# Minibinder mutants against a Dyella molybdopterin-dependent oxidoreductase

Target, a molybdopterin-dependent oxidoreductase from Dyella (possibly a single domain): MSASMLADMPHVDVTAAAHDESPSTWRGVSLVDVLLRAGVALDKPLRGRDLALFVRVTASDRYQVVFALSDLDPTLGHSQVLLVDQRNGKPLDKDGPYRLLVPGDKRPARWVRNVAFIDVVDGAAPASP

Starting binder: QNVLKRIFAIGPNALFIVAYYDDDGRIKYKYWVLFNIDEDGDESFARKLDREEFYEFLEELKKDDKELYEFVLEEFEKLE

Structure prediction before any mutation:
Amino acid sequence: MSASMLADMPHVDVTAAAHDESPSTWRGVSLVDVLLRAGVALDKPLRGRDLALFVRVTASDRYQVVFALSDLDPTLGHSQVLLVDQRNGKPLDKDGPYRLLVPGDKRPARWVRNVAFIDVVDGAAPASP
Amino acid sequence: QNVLKRIFAIGPNALFIVAYYDDDGRIKYKYWVLFNIDEDGDESFARKLDREEFYEFLEELKKDDKELYEFVLEEFEKLE
């Protein structure tokens, strides 16, 4: 593996409370950056049929949440969504290895634990039967 | 399913990008990407794995977390 194929993802620390009343410091990467690395065209404003794409996050126990891709676009919804792997400087334990944080949400229902995979899905209606 | 891309979260220090599909609604795997999201204050990295390297990585996952391995393999093969 050559060094030229390596790229750093910025790590972000955020202080937020989960289901308890005490805030924790969480560390991870932005979901937008993960999607960019995967070749999703979030490096420019979404246009046309890309506005019908959505992101589905699936936990290992099959719990699922979705985000419209446009909710993540910095020129549209600009929602902050993080994929974190540390809490208070330590790797996630029971909730890990990765968890989703959505600090702007009023409730942590979309803070998916035990993230297994993330899909980019075409939300456009299929061709007529 | 209309899944265009799938990114698997594997192990405490590894996340990889597996999938891509074309406009015909069929999944085509053109690149595999492995990157480390959290390493000892150091950088994350990404690299493309070929198909053989990806399956070798899955065999290592099987040793570390058989349940997650089976889940990932099942979901990956649905895309094929």

All structures and effects described here came from a computational model's assessment of the interface, not from measurement.

1. After Phe35→Leu, the binder's predicted affinity was about level with that of the parent sequence. Phe35, in its third strand, had made no steady contact, and leucine only grazed target Met1. The binder shifted, bringing its Ala14, Phe16 and Val18 against target Tyr98, Leu83 and Ala38 to no net benefit. The mutation was not kept.

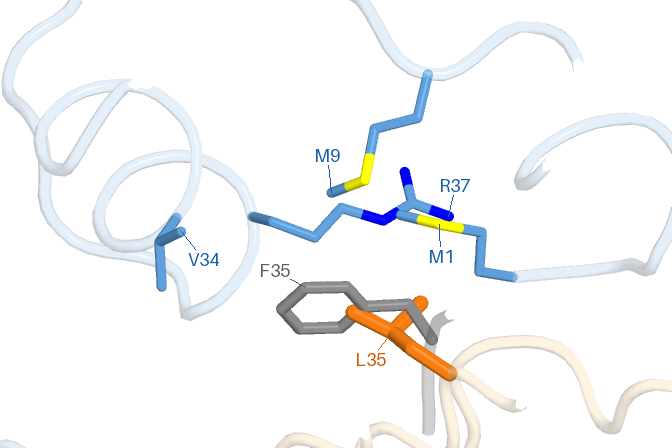
Phe35→Leu near target Met1, Met9, Val34 and Arg37, with the old side chain gray, the new one orange and target residues blue. Each close-up shows one of several predicted models, with close polar atoms joined by dashes; the description keeps to bonds found in a majority of the models.

2. When it came to Val3→His with Ser44→Lys, predicted binding got worse. Binder Val3, in the N-terminal loop, had rested against target Asp119, while Ser44, in the fourth strand, had brushed target Asp8. The mutant could not be placed reliably, so neither change could be singled out.

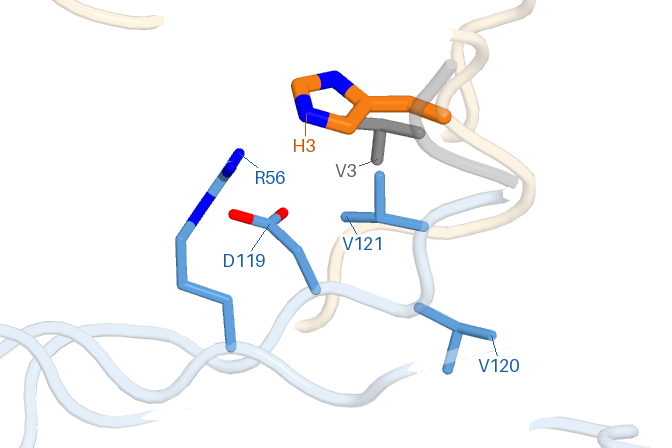
Val3→His beside target Arg56, Asp119, Val120 and Val121.

3. With Arg6→Lys and Ile37→Tyr, the modelled grip was about the same. Lysine, in the binder's first strand, preserved arginine's salt bridge to target Asp119 and its contact with Phe117, suggesting that either cation could serve. The binder shifted, but position 37 made no steady contact before or after. The parent sequence stayed.

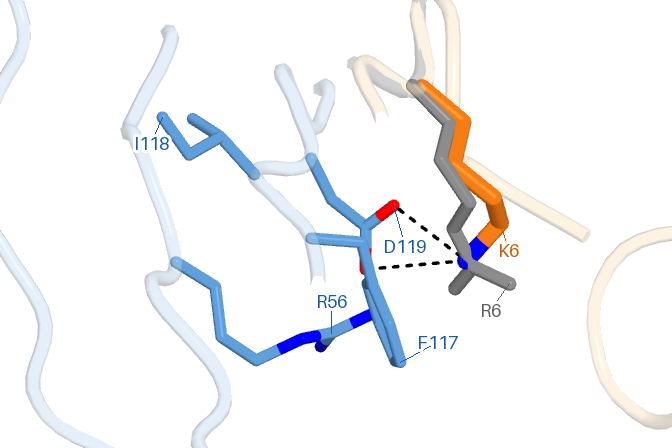
Arg6→Lys beside target Arg56, Phe117 and Asp119.

4. After Val3→Ala and Arg6→Tyr, predicted affinity fell below that of the parent sequence, and no dependable placement emerged. Both original residues had touched target Asp119. Tyrosine cannot form arginine's salt bridge, a plausible cause, although the smaller side chain at binder position 3 may also have mattered.

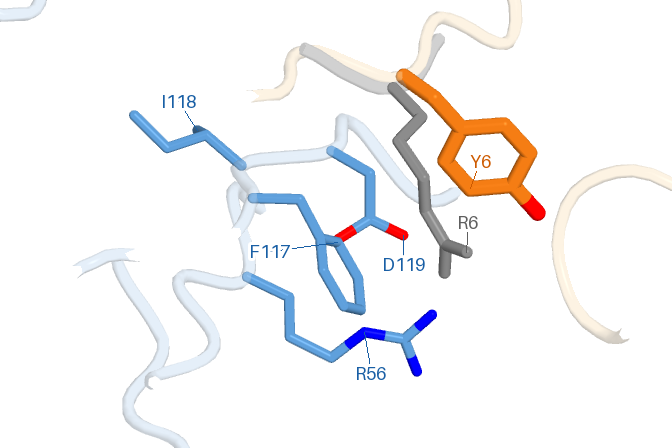
Arg6→Tyr beside target Arg56, Phe117 and Asp119.

5. For Ala9→Lys with Lys48→Tyr, computed binding got worse, and the binding mode became uncertain. Binder Lys48 had made no steady contact, but first-strand Ala9 had sat against target Tyr98 and Val115, its backbone hydrogen-bonded to Ala116. A charge in that largely nonpolar spot was the likelier problem, though it was not tested alone.

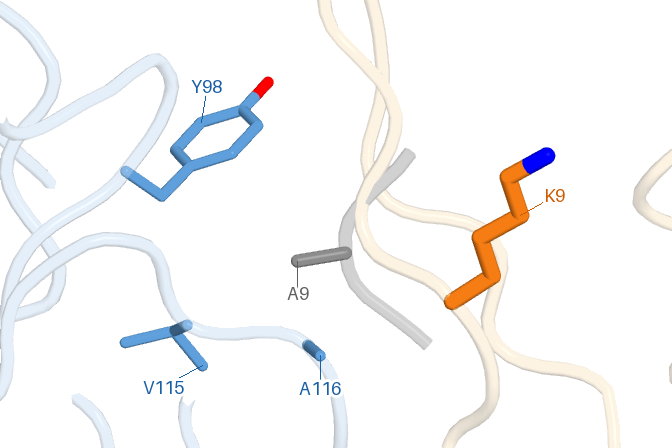
Ala9→Lys beside target Tyr98, Val115 and Ala116.

6. With Lys5→Tyr and Glu67→Lys, the binder was predicted to grip better. First-strand Lys5 had lain against target Gly39, Val40 and Val120. Tyrosine kept those contacts and the backbone pairing with Val120, added packing against Ala38, and hydrogen-bonded to the backbone of Gly39 instead of Ala38. A broad ring probably suited this nonpolar patch, since binder position 67, in the second helix, stayed off the interface. The binder shifted, losing its Glu74 salt bridge to target Arg62, and this mutant became the parent sequence.

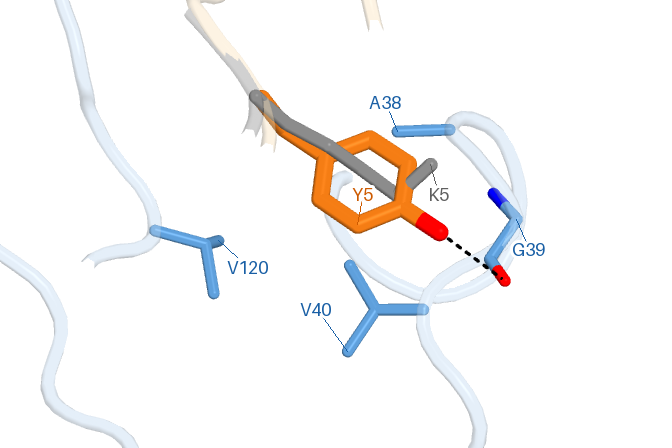
Lys5→Tyr against target Ala38, Gly39, Val40 and Val120.

7. After Gln1→Ser and Val72→Ile, predicted affinity matched that of the parent sequence. Neither the binder's first residue nor position 72, in its second helix, engaged the target steadily in either form. Both mutations were left behind.

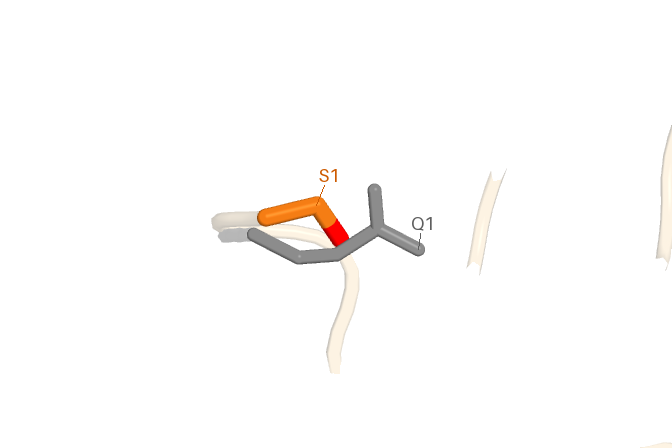
Gln1→Ser, with no target residue near enough to draw.

8. As for Asp42→Lys with Glu43→Leu, modelled binding got worse, and the mutant had no well-defined position on the target. In the binder's fourth strand, Asp42 had made a backbone hydrogen bond to target Arg27, while Glu43 had no steady partner. Lysine near that arginine might have been repelled, but the pair could not establish this.

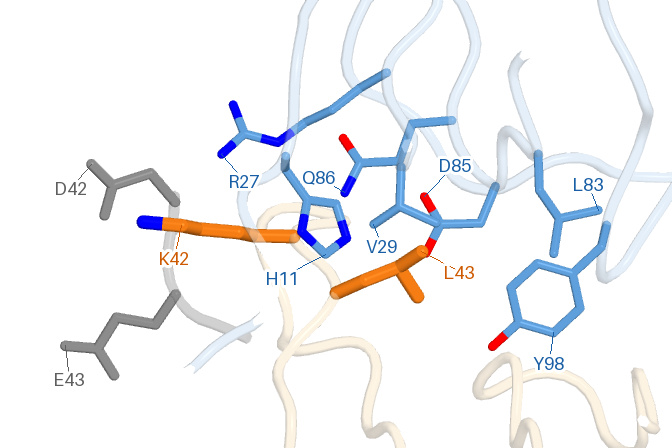
Asp42→Lys and Glu43→Leu laid onto the parent's pose, near target His11, Arg27, Asp85 and Gln86.

9. With Glu43→Leu alone, the predicted grip was worse, again without a reliable placement. Leucine was therefore enough to cause a loss in this background, even without Lys42. Since the glutamate had no steady target contact to lose, the contacts did not explain why.

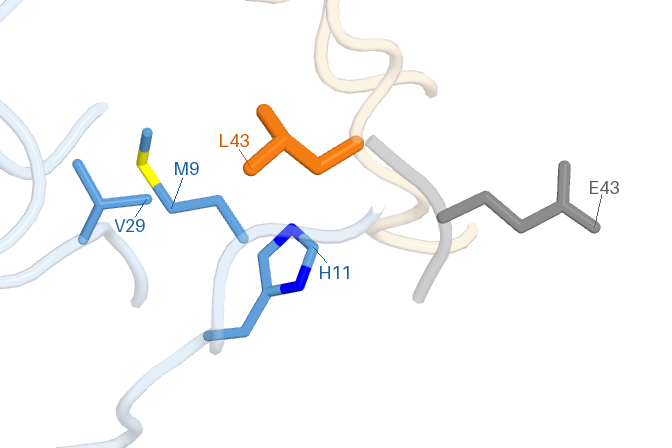
Glu43→Leu near target Met9, His11 and Val29.

10. After Ala9→Leu and Val33→Tyr, the binder showed a predicted gain in affinity. In the parent sequence, Ala9 had rested against target Tyr98. Leucine also reached Leu83 and Val115 and kept the backbone bond to Ala116, while binder position 33, in the third strand, made no steady contact. Better filling of a hydrophobic site was the likely reason, consistent with the earlier result for lysine. The binder shifted, its Glu74 regained target Arg62, and both mutations were carried forward.

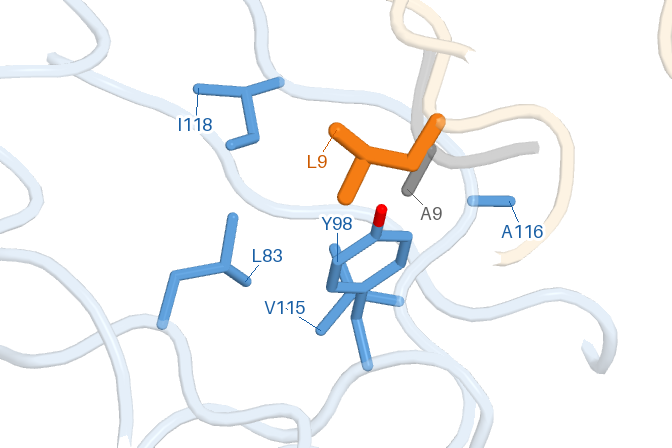
Ala9→Leu among target Leu83, Tyr98, Val115 and Ala116.

11. When it came to Glu43→Leu on this new parent sequence, predicted binding got better. Where glutamate had no steady partner, leucine lay against target Met9 and paired with its backbone. Binder Phe16 and Ile37 also picked up target Val34 and Tyr98. The mutation that had hurt earlier was now kept, perhaps because the shift accompanying Leu9 and Tyr33 had put the nonpolar methionine within reach.

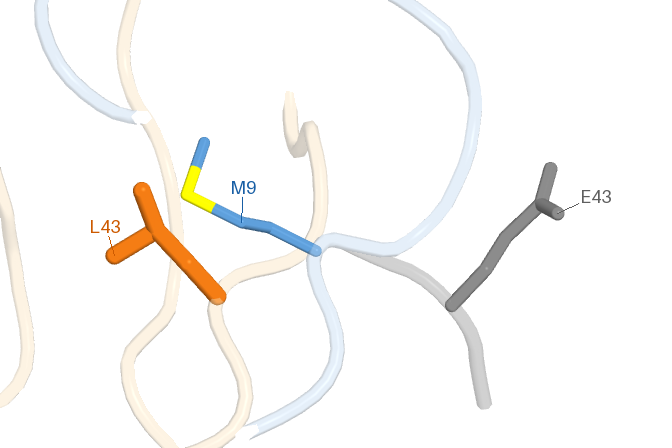
Glu43→Leu beside target Met9, with the old binder laid onto the new pose.

12. With Gly41→Asn and Phe71→Trp, the modelled grip was far worse. Tryptophan, in the binder's second helix, touched the same target residues as phenylalanine: Ser60, Arg62, Ala116 and Phe117. Asparagine, in the fourth strand, lost glycine's glancing contacts with target Val29, Asp85 and Gln86. The binder shifted, and its Gly11 and Ile37 let go of target Tyr98. Extra bulk at either site could have displaced it.

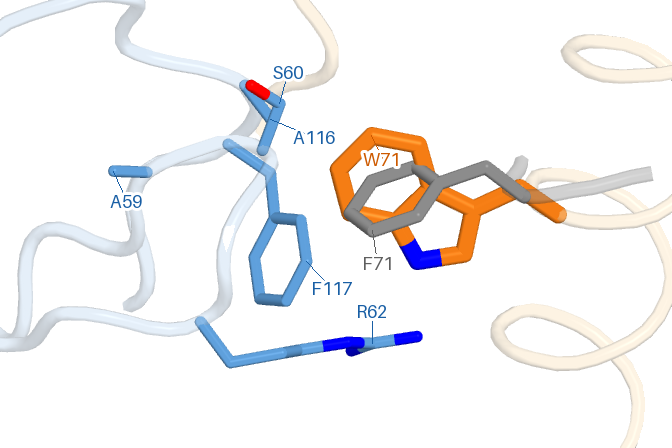
Phe71→Trp against target Ser60, Arg62, Ala116 and Phe117.

13. After Tyr5→Leu and Glu39→Asn, predicted affinity dropped. Leucine held on to target Val120 but lost tyrosine's contacts with Ala38, Gly39 and Val40, including the hydrogen bond to Gly39. This suggested that hydrophobicity alone could not replace the ring's reach and hydroxyl. However, the binder also shifted, and its loop residue 39 lost a backbone hydrogen bond to target Gln86, so the cause was not isolated.

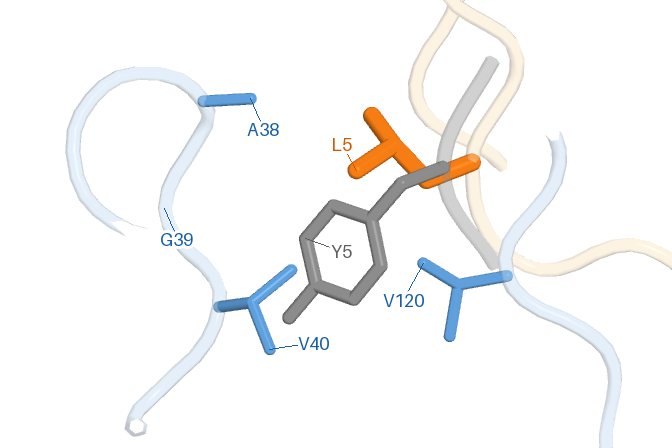
Tyr5→Leu beside target Ala38, Gly39, Val40 and Val120.

14. For Arg6→Asn with Asp38→Trp, computed binding got far worse, with no trustworthy placement. Asparagine removed the charge that had paired with target Asp119, as tyrosine had earlier. Tryptophan meanwhile put a large ring in the binder's third strand, where Asp38 had only skimmed target Asp85. Either could have been responsible.

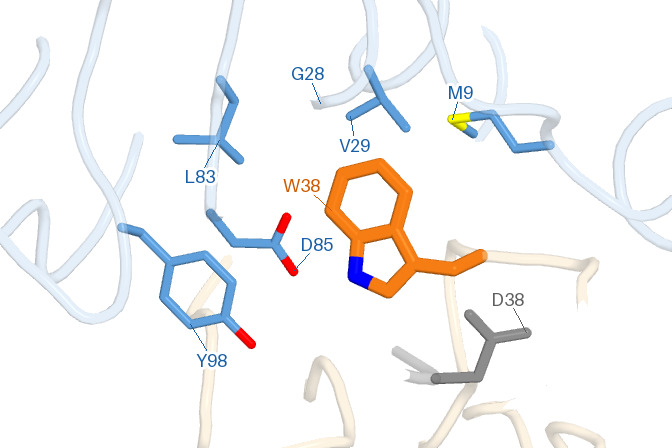
Asp38→Trp laid onto the parent's pose, near target Met9, Leu83, Asp85 and Tyr98.

15. With Phe16→Tyr and Leu43→Phe, the binder was predicted to grip worse. Second-strand Phe16 had covered Val34, Arg37 and Ala38 on a target helix, whereas tyrosine retained only Ala38. Binder Phe43 still touched target Met9 but lacked leucine's backbone pairing. Both larger side chains seemed to fit less well, and their effects could not be separated.

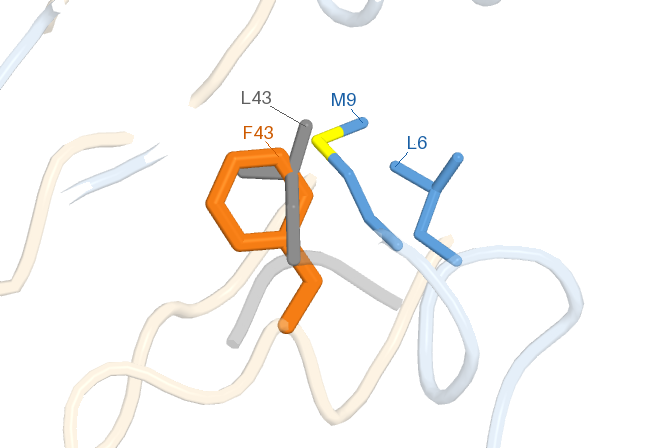
Leu43→Phe beside target Leu6 and Met9.

16. After Phe8→Tyr and Leu43→Lys, the predicted loss in affinity was large. Tyrosine, in the binder's first strand, stayed against target Phe117, as phenylalanine had. Lysine abandoned target Met9 for Asp8, and binder Ile37 moved from target Tyr98 to Ala3 and Ser4. Losing the nonpolar contact with Met9 was the more evident explanation, though a cost from the new hydroxyl remained possible.

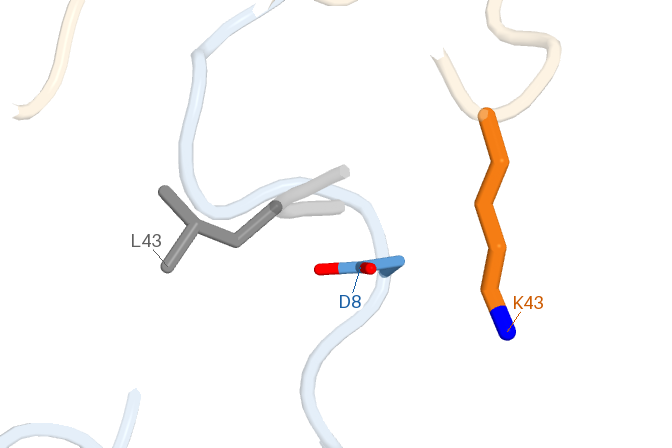
Leu43→Lys beside target Asp8, with the old binder laid onto the new pose.

17. When it came to Asp40→Asn with Leu68→Thr, modelled binding got better. Binder loop residue 40 only grazed target His11 and Arg27 in both forms, trading a light touch on Gln86 for one on Asp85. Helix position 68 made no steady contact. Elsewhere, binder Leu43 exchanged its backbone bond with target Met9 for one with Arg37. Removing a negative charge near Asp85 may have helped, but the contacts offered no clear explanation. This mutant became the parent sequence.

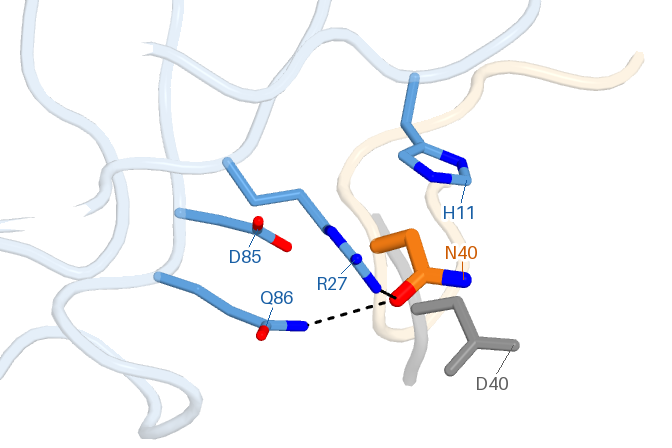
Asp40→Asn near target His11, Arg27, Asp85 and Gln86.

18. With Arg47→Ala and Val72→Ile, the predicted grip was far worse. Neither position touched the target steadily, and the loss of binder Phe35's contact with target Arg37 hardly explained so large a drop. Ile72 had been tolerated in an earlier background, which pointed tentatively to fourth-strand Arg47, perhaps through a role in the binder's own fold.

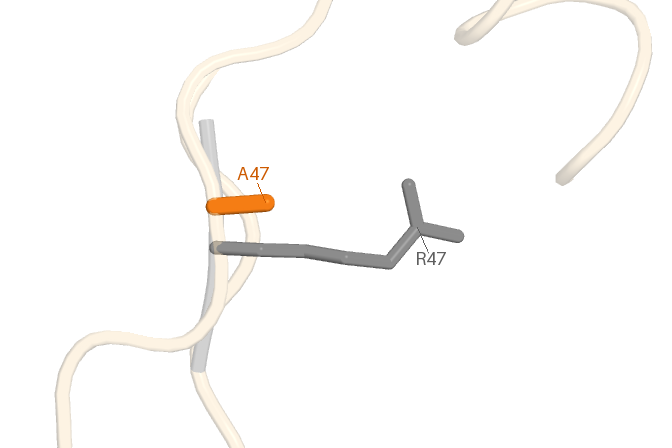
Arg47→Ala, with no target residue close enough to show.

19. After Ala19→Leu and Glu39→Lys, predicted affinity fell below that of the parent sequence. Binder position 19, in the second strand, stayed off the target, and Lys39 made a backbone hydrogen bond to target Gln86, which glutamate had only brushed. Meanwhile, binder Asn2 and Leu4 lost their backbone bonds to target Asp122 and Val120. That fraying of the strand pairing probably outweighed the new bond, though which mutation caused it was unclear.

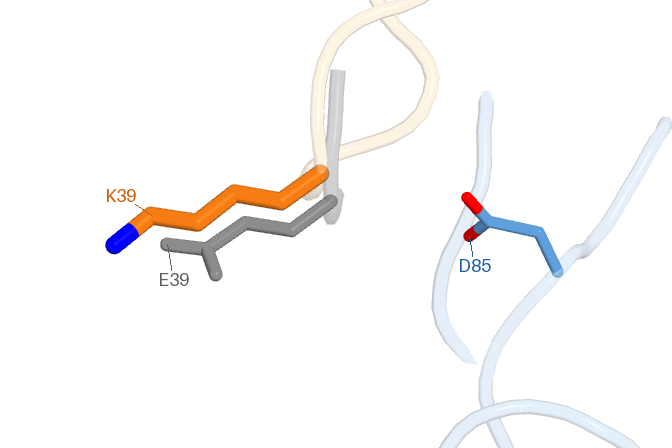
Glu39→Lys near target Asp85.

The best design was mutant 17, carrying Lys5→Tyr, Ala9→Leu, Val33→Tyr, Asp40→Asn, Glu43→Leu, Glu67→Lys and Leu68→Thr. It was predicted to bind far better than the starting binder, with a confidently modelled interface.

Final binder: QNVLYRIFLIGPNALFIVAYYDDDGRIKYKYWYLFNIDENGDLSFARKLDREEFYEFLEELKKDDKKTYEFVLEEFEKLE

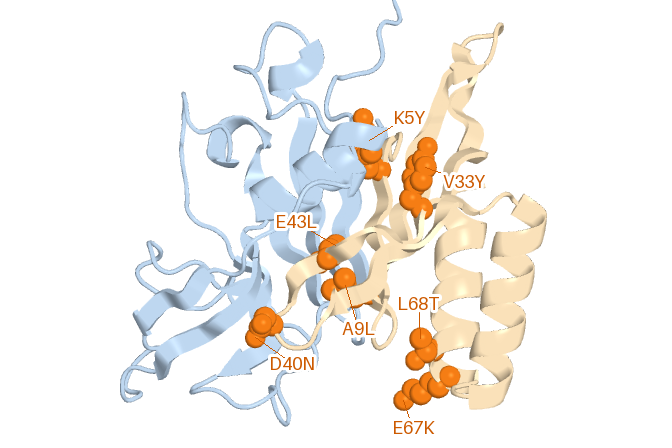
The whole final complex, with the target pale blue, the binder pale orange and side chains that differ from the start as orange spheres.

Overall, the predictions favored a binder that paired its backbone with the target strand from Ala116 to Asp122, through binder residues 2, 4, 5, 7 and 9. Along that strand, they favored tyrosine at position 5 to span target Ala38, Gly39, Val40 and Val120, a cation at 6 for Asp119, and leucine at 9 to fill the site between Leu83, Tyr98 and Val115. Binder Phe8 and Phe71 lay against target Phe117, while Glu74 and Glu75 formed salt bridges with Arg62.

The rest of the predicted interface relied largely on hydrophobic side chains. Binder Phe16 covered target Arg37 and Ala38, Ile37 met Tyr98, and Tyr33, Phe35 and Phe45 gathered around Met5. Leucine at 43 suited target Met9, but was favored only after Leu9 and Tyr33 were in place.

The predictions disfavored mutants with lysine at binder positions 9 or 43, a neutral residue at 6, leucine at 5, alanine at 47, or larger side chains at 16, 38, 41 or 71. Each of these came with a second mutation, so they are cautions rather than rules. The safest course in these models was to preserve the strand pairing and fill the nonpolar sites beside it without crowding them.